# Editing a minibinder against Rhombotin-2

Rhombotin-2, also called LMO2, is a LIM-domain protein that helps assemble transcription complexes during blood development.

Target sequence: MSSAIERKSLDPADEPVDEVLQIPPSLLTCGGCQQSIGDRYFLKAIDQYWHEDCLSCDLCGCRLGEVGRRLYYKLGRKLCRRDYLRLFGQDGLCASCDNRIRAYEMTMRVKDKVYHLECFKCAACQKHFCVGDRYLLINSDIVCEQDIYEWTKLSEMM

The site is a mix of short strands, loops and helices, mostly in the target's C-terminal half, with both hydrophobic and charged side chains. The binder is a 64-residue miniprotein.

Starting design: VELLNVFFYFFDERDFLIYMAGGTLYAYAEGLDDDEFEEYKEDWREAAEKLGLKLEAKKIPEEQ

A model of the two together, with the target as the first chain:
Amino acid sequence: MSSAIERKSLDPADEPVDEVLQIPPSLLTCGGCQQSIGDRYFLKAIDQYWHEDCLSCDLCGCRLGEVGRRLYYKLGRKLCRRDYLRLFGQDGLCASCDNRIRAYEMTMRVKDKVYHLECFKCAACQKHFCVGDRYLLINSDIVCEQDIYEWTKLSEMM
Amino acid sequence: VELLNVFFYFFDERDFLIYMAGGTLYAYAEGLDDDEFEEYKEDWREAAEKLGLKLEAKKIPEEQ
Repeated sequence: MSSAIERKSLDPADEPVDEVLQIPPSLLTCGGCQQSIGDRYFLKAIDQYWHEDCLSCDLCGCRLGEVGRRLYYKLGRKLCRRDYLRLFGQDGLCASCDNRIRAYEMTMRVKDKVYHLECFKCAACQKHFCVGDRYLLINSDIVCEQDIYEWTKLSEMM
Repeated sequence: VELLNVFFYFFDERDFLIYMAGGTLYAYAEGLDDDEFEEYKEDWREAAEKLGLKLEAKKIPEEQ
């Protein structure tokens, strides 16, 4: 579950007029270091204010206020997405290799089966698929349209 | 024989249209703001690098 990070400025020109006057300077205390925030730019998240450097993941220490970052808050911890999924994500099981798929890994789903990206390929020719390709699912094996005949023929002969 | 509908996701409640073709990982994401898109794009880039693929990523605006 992610929480919004609002990027704030003490410069009145950078904020809506009504909002600039709502935060007394004595209330700008950093939630990380507990010191006053005097920087021109700072962050607001989880009902607290933060120096840009002080809003960090509790596990890996990466800065959460960077562009392209979101804060995940659970059980009193502020986390990056990777660490949130590592601790609380639901891992899957690859239908091809039977190994664990970590919650932060990309997967391919076909019907009720899930595969690692590298495991999602034609069982016969080992080529990856494009959207719109035709295939046959035989147990956990995925066979592209081009290879179906030979694949099923070889399986019957063996 | 079935037509492949491809959905990739991380197990964080989001599904994306992701596929591989011609040495490129294509990722098209709907329902993300700019910060979310950049966060996922970094993970998609990491996945593409592990597979030896280029990354082509685009954010699709929410349909209204």

All structures and binding outcomes here come from computation, and none is a lab measurement. Each round applies its edits to the baseline, the best binder so far. At the outset that is the starting design, which the model cannot place on the target with confidence.

Round 1. With Y9W, E38L and E39Y, predicted affinity is compromised. The edits enlarge an aromatic side chain in a binder loop and remove negative charges from the binder's helix. Neither version has a reliable pose, so contacts cannot explain the loss, and the starting design stays.

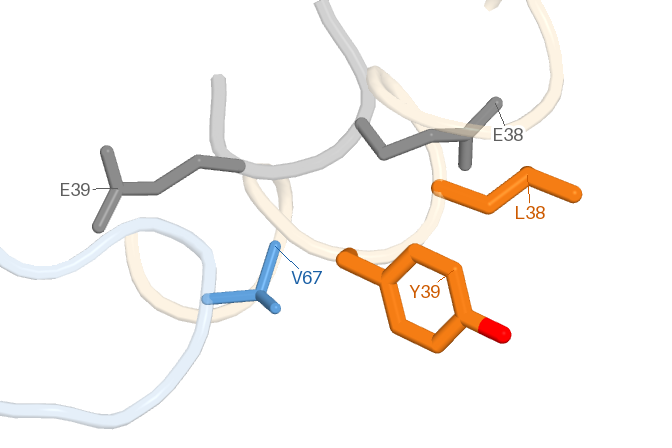
E39Y and E38L near the target's V67, with the old binder laid onto the new pose; in the close-ups, old side chains are gray, new ones orange and target residues blue. Throughout, dashed lines are the polar contacts of just the one model drawn; the discussion ignores those that don't recur across predictions.

Round 2. From what the model says, E38Q likely has little effect on binding. Glutamine keeps the shape of this helix glutamate while dropping its charge. The binder's placement remains uncertain, and the edit is not kept.

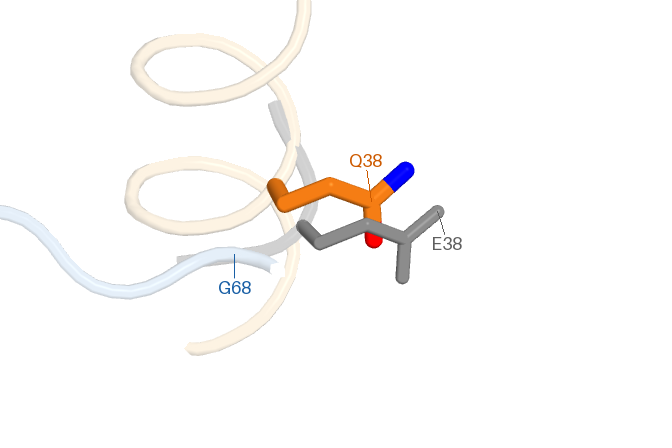
E38Q with the target's G68.

Round 3. Under F10K and E39H, the interface is expected to weaken. A loop phenylalanine becomes a positively charged lysine, and the helix loses an acid. Without a dependable pose, the loss cannot be traced to either edit. The baseline stands.

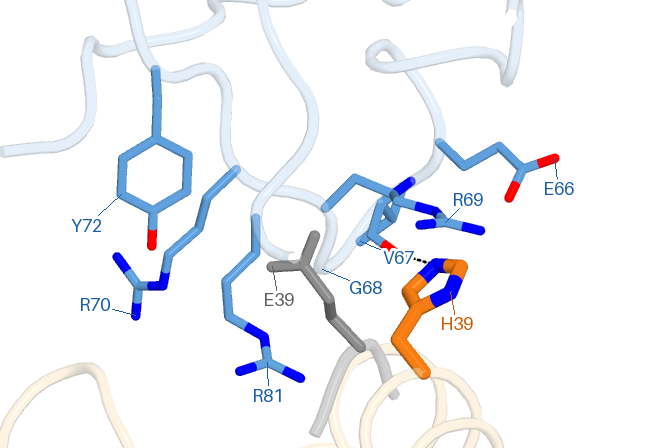
E39H with the target's E66 to R70, Y72 and R81.

Round 4. The L4Y, F10R and F11D variant is predicted to be a weaker binder than the baseline. It puts a larger side chain on the binder's first strand and swaps hydrophobic loop residues for charged ones. There are still no trustworthy contacts to interpret, and the edits are dropped.

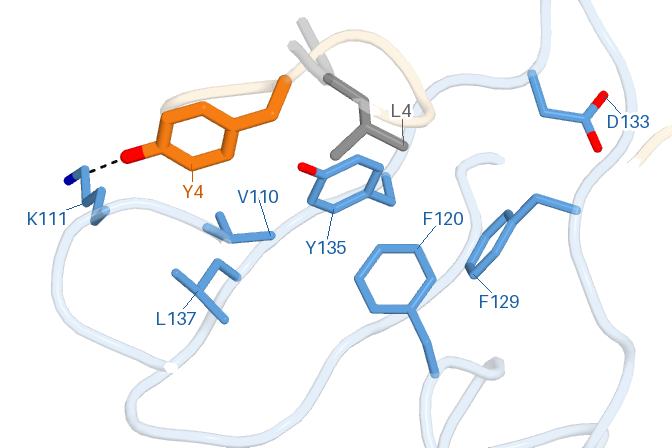
L4Y among target residues including V110, F120, F129 and Y135.

Round 5. For F8Y, D35Y and E39I, modelled binding falls below the baseline's. The loop ring gains a hydroxyl, while acids in the helix give way to bulkier, uncharged residues. The pose stays unresolved, leaving the cause unknown, and none of these is kept.

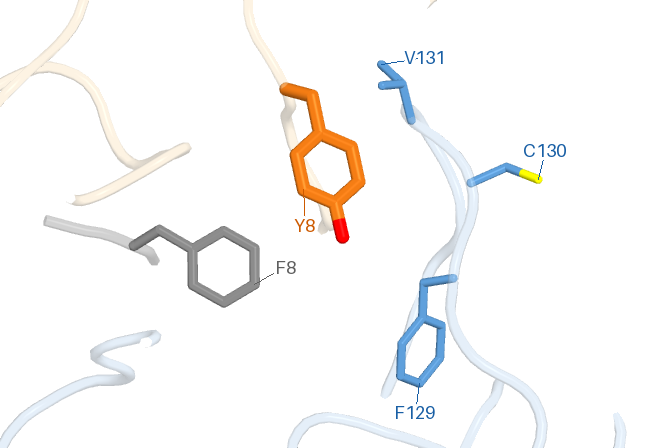
F8Y near the target's F129, C130 and V131, with the old binder laid onto the new pose.

Round 6. V6S leaves predicted affinity essentially unaltered. Trading this loop valine for a small polar residue does not settle the binder's position, so the starting design remains the baseline.

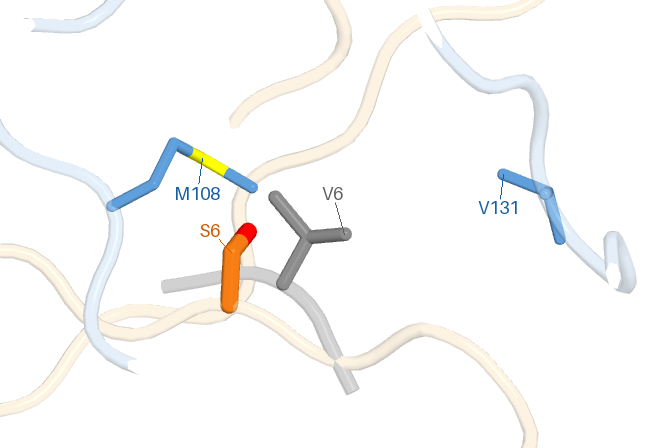
V6S with the target's M108 and V131.

Round 7. According to the model, L3Y, F10L and M20P likely enhance binding. A credible pose now appears. On the binder's first strand, Y3 lies against the target's R134, a familiar pairing of aromatic ring and arginine. L10 in the loop touches the target's M106. On the second strand, P20 rests on the target's C130 and forms a backbone hydrogen bond with its V131. The credit cannot be divided, and all three edits enter the baseline.

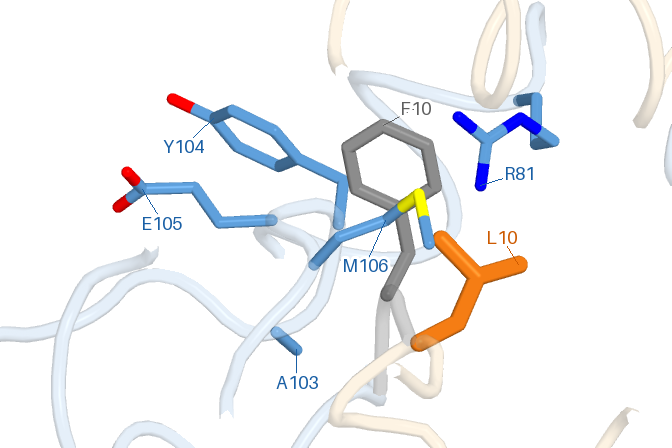
F10L with the target's R81 and A103 to M106.

Round 8. Under F8L, the predicted interface becomes weaker. The binder's F8 sits against the target's M108 and L117, and with leucine there the pose is no longer dependable. In this baseline, a broad ring may cover that hydrophobic patch better than a branched side chain can. F8 stays.

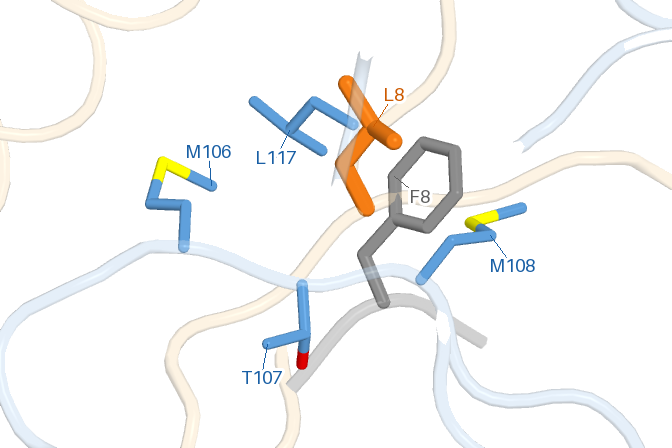
F8L with the target's M106, T107, M108 and L117.

Round 9. The variant carrying E2D, I18F and E39S is predicted to bind far more weakly. In the baseline, binder E2 forms a salt bridge with the target's K111 and hydrogen bonds with its Y135. Binder I18 touches the target's M106, while binder E39 hydrogen bonds to the target's Y72 and lies against its R81. The variant has no convincing pose. Shorter polar side chains might fall short of their partners, or the new ring might crowd the interface. All three edits are discarded.

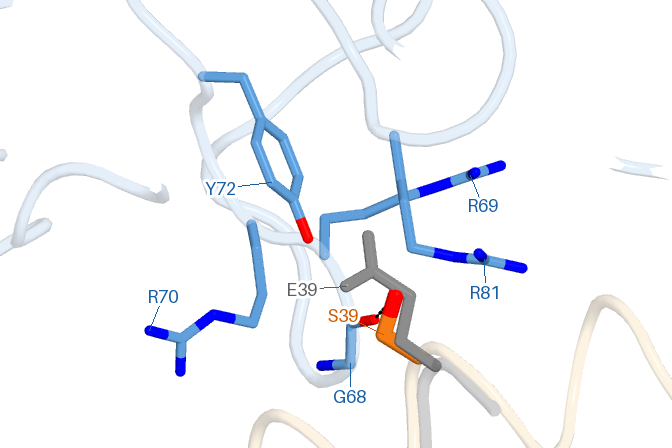
E39S with the target's G68, R69, R70, Y72 and R81.

Round 10. With A47I, computed binding is far weaker than the baseline's. The binder's A47 sits on the helix, directly against the target's M106, and the model cannot place the isoleucine variant with confidence. The space probably suits only a small side chain, and isoleucine's branching also makes it less comfortable in a helix. Alanine stays.

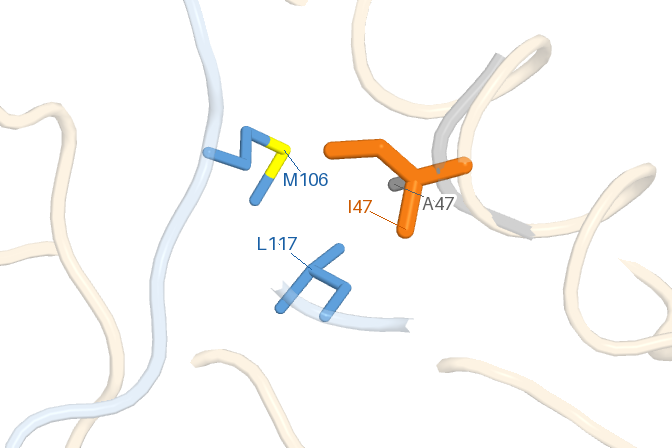
A47I near the target's M106 and L117, with the variant laid onto the earlier design's pose.

Round 11. With L4A and N5P, predicted affinity improves. Alanine gives up the leucine's contacts with the target's F120 and Y135, but still touches its F129 and keeps the backbone hydrogen bonds to its G132 and D133. Where binder N5 only grazes the target's M108, P5 nestles against both M108 and V110. Binder F7 also reaches that methionine and binder F11 meets the target's G89, although binder E2 loses a hydrogen bond to the target's Y135. A smaller strand residue followed by a rigid proline may seat this segment better. Both edits are carried forward.

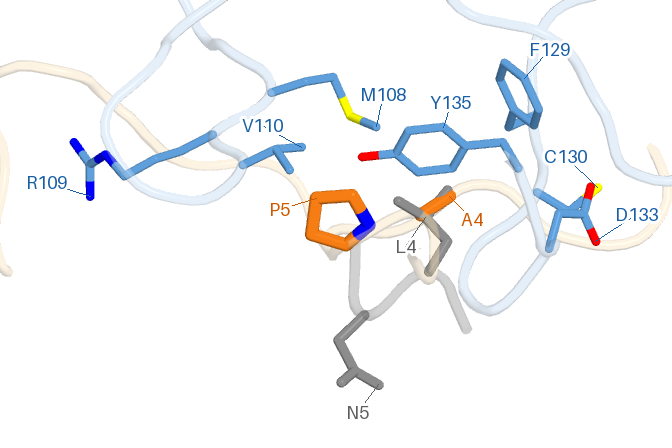
L4A and N5P with target residues including M108, V110, F129 and D133.

Round 12. The model indicates that P5Y and I18A likely diminish binding by a wide margin. They replace the proline lying on the target's M108 and V110 and trim the isoleucine touching its M106. No reliable pose survives. Extra bulk at one position or lost packing at the other could be responsible, and the baseline is unchanged.

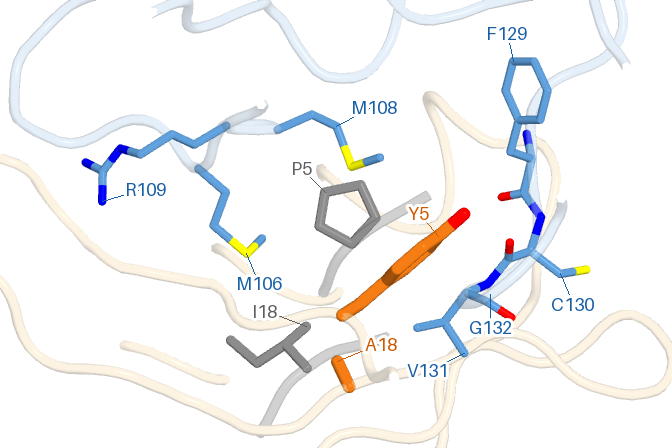
P5Y and I18A near target residues including M106, M108 and F129, with the variant laid onto the earlier design's pose.

Round 13. Under L10H and E39Y, the interface is expected to become much weaker. In this baseline, binder L10 lies against the target's D91 and I101, and binder E39 against its R70 and R81. The variant's placement is uncertain. Histidine may be too polar beside the isoleucine, and tyrosine removes a negative charge next to arginines, but the effects cannot be separated. Neither edit is kept.

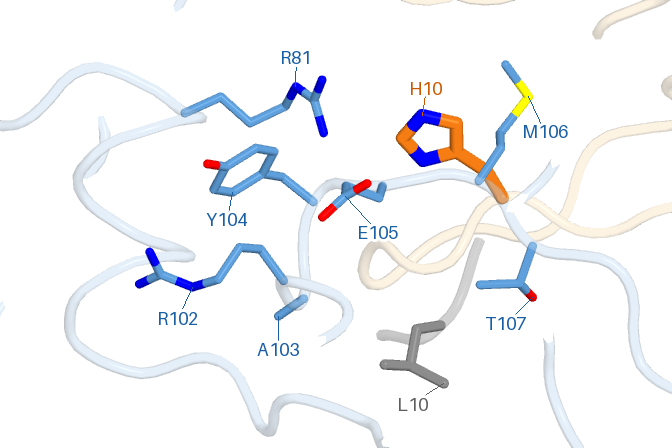
L10H near the target's R81 and R102 to T107, with the variant laid onto the earlier design's pose.

Round 14. The F8E variant is predicted to be a far stronger binder than the baseline. The local contacts have shifted since round 8: binder F8 now lies against the target's R109, with its backbone hydrogen bonded to the target's T107. Glutamate keeps those bonds and turns the arginine contact into a salt bridge. As the only edit, it earns the credit, most likely through charge pairing that neither phenylalanine nor leucine can offer. F8E joins the baseline.

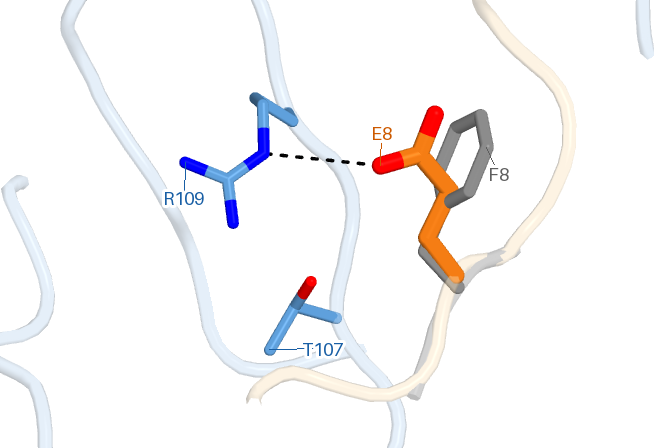
F8E with the target's T107 and R109.

Round 15. For Y3W, A4G and E39Y, modelled binding is far below the baseline's. W3 still touches the target's R134 but loses the tyrosine's contact with its G132. G4 loses the packing on the target's F129 and the backbone bond to G132, keeping the one to D133. Y39 lies by the target's G68 and R69 instead of its R81. Binder P5 and Y9 also shed contacts, and binder R14 ends up near the target's like-charged R70. A loosened first strand is one plausible cause. The edits are dropped.

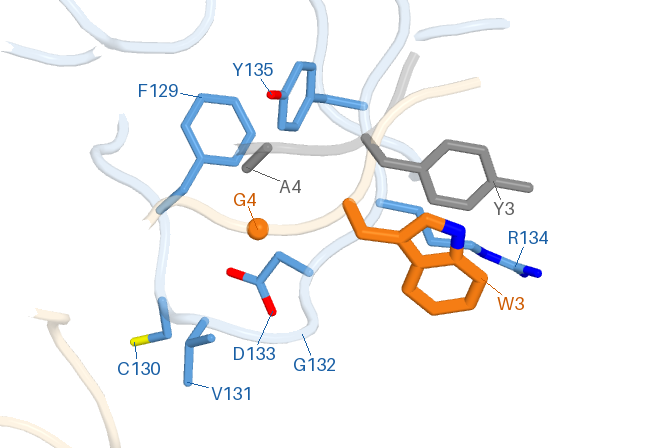
A4G and Y3W with the target's F129 to Y135.

Round 16. With A4P and P20M, predicted affinity is severely compromised. P4 touches the target's F129, D133 and Y135, but the backbone hydrogen bonds to its G132 and D133 disappear. Proline has no amide hydrogen to donate, which probably disrupts the strand pairing. M20 keeps the backbone bond to the target's V131 while moving from its C130 to L117 and H128. Binder P5 and L10 lose some packing too. Either edit could contribute, and the baseline stands.

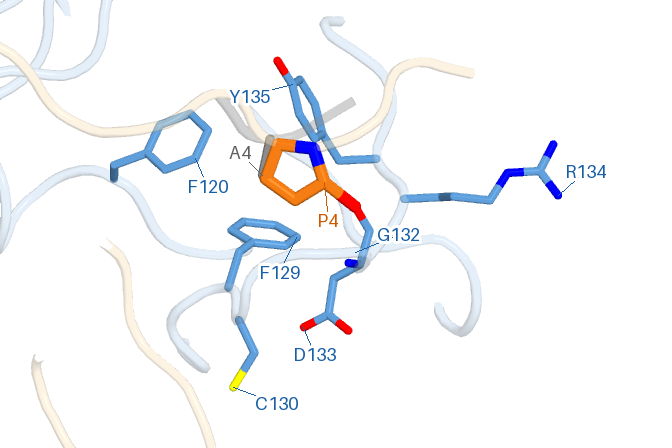
A4P with target residues including F129, G132, D133 and Y135.

Round 17. From what the model says, F11G and E13D likely enhance binding. Glycine gives up the ring's packing on the target's L85, G89, Q90 and A103, yet keeps the backbone hydrogen bond to A103. Binder E13 has no persistent partner, whereas D13 forms a salt bridge with the target's R81. Binder D12 now touches the target's L85, and binder E39 pairs with its R69. Removing the ring may let the loop bring its acids closer to the target, though neither edit is tested alone. Both are kept.

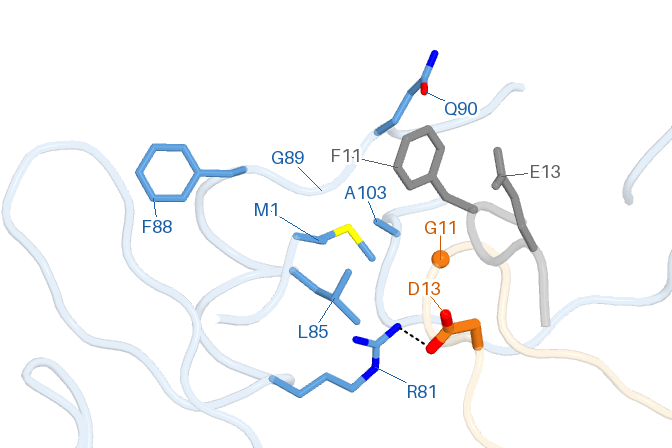
F11G and E13D with target residues including R81, L85, G89, Q90 and A103.

Round 18. Under P5W and Y40D, the predicted interface weakens sharply. Binder P5 sits on the target's M108 and V110, and Y40 on the binder's helix lies against the target's R82. The variant has no dependable pose. Tryptophan may be too large, or aspartate may fail to replace the tyrosine's packing despite its complementary charge. The baseline keeps P5 and Y40.

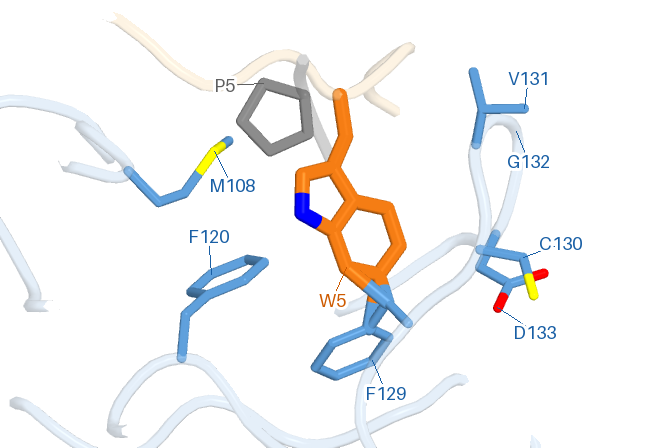
P5W with target residues including M108, F120, F129 and V131.

Round 19. The P5L, D13P and G31K variant is predicted to bind far more weakly than the baseline. L5 keeps the contact with the target's M108 but leaves its V110 for F120, F129, C130 and V131. The binder's first strand shifts too: E2 loses its backbone bond to the target's Y135 and forms a salt bridge with its R134. P13 loses the salt bridge to the target's R81, while binder position 31 only brushes the target's G68 either way. The disturbed strand and missing loop charge may outweigh the new packing, and the edits are not kept.

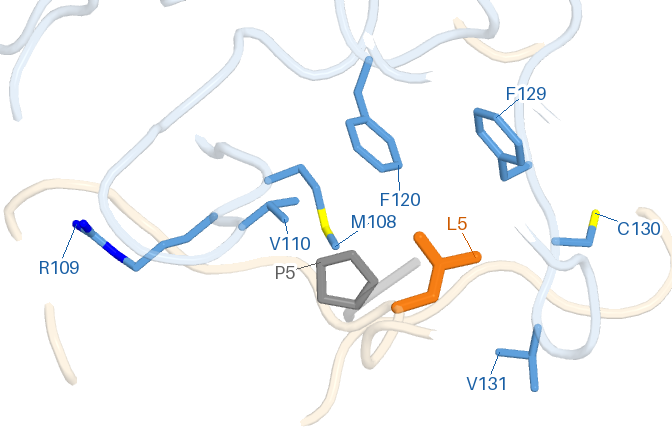
P5L with target residues including M108, V110, F120 and F129.

The best design overall comes from round 17 and carries L3Y, L4A, N5P, F8E, F10L, F11G, E13D and M20P. It has a confident modelled interface and is predicted to bind far better than the starting design.

Final design: VEYAPVFEYLGDDRDFLIYPAGGTLYAYAEGLDDDEFEEYKEDWREAAEKLGLKLEAKKIPEEQ

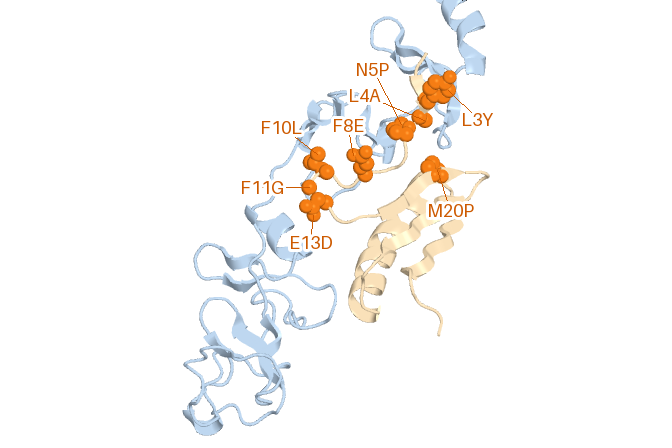
The whole final complex, with the target pale blue, the binder pale orange and side chains that differ from the start as orange spheres.

The predictions favor a binder that lays an extended backbone along this target. Binder positions 2 and 4 hydrogen bond to the target's Y135, G132 and D133, positions 8, 10 and 11 to its T107, E105 and A103, and position 20 to its V131. The favored side chains along this path are often compact: alanine at 4, proline at 5 and 20, leucine at 10 and glycine at 11, though each arrives alongside other edits. Aromatics supply further packing, with binder Y3 on the target's R134, F7 on its M108 and L117, Y40 on its R82 and W44 on its M106.

The predictions also favor acids facing the target's arginines. Glutamate at binder position 8, paired with the target's R109, has the clearest support. Binder D12 and D13 meet the target's R81, D33 and E39 its R69, and D43 its R82. The charges are reversed at binder K50, which pairs with the target's E118.

The clearest thing to avoid is extra bulk at binder position 47, where isoleucine alone brings a large predicted loss. Glycine or proline at 4, larger residues at 5 and replacements for E39 appear only in combinations that fare worse, so they are suspect without being individually to blame. Across these models, preserving backbone pairing and matching charges looks more useful than adding hydrophobic contact for its own sake.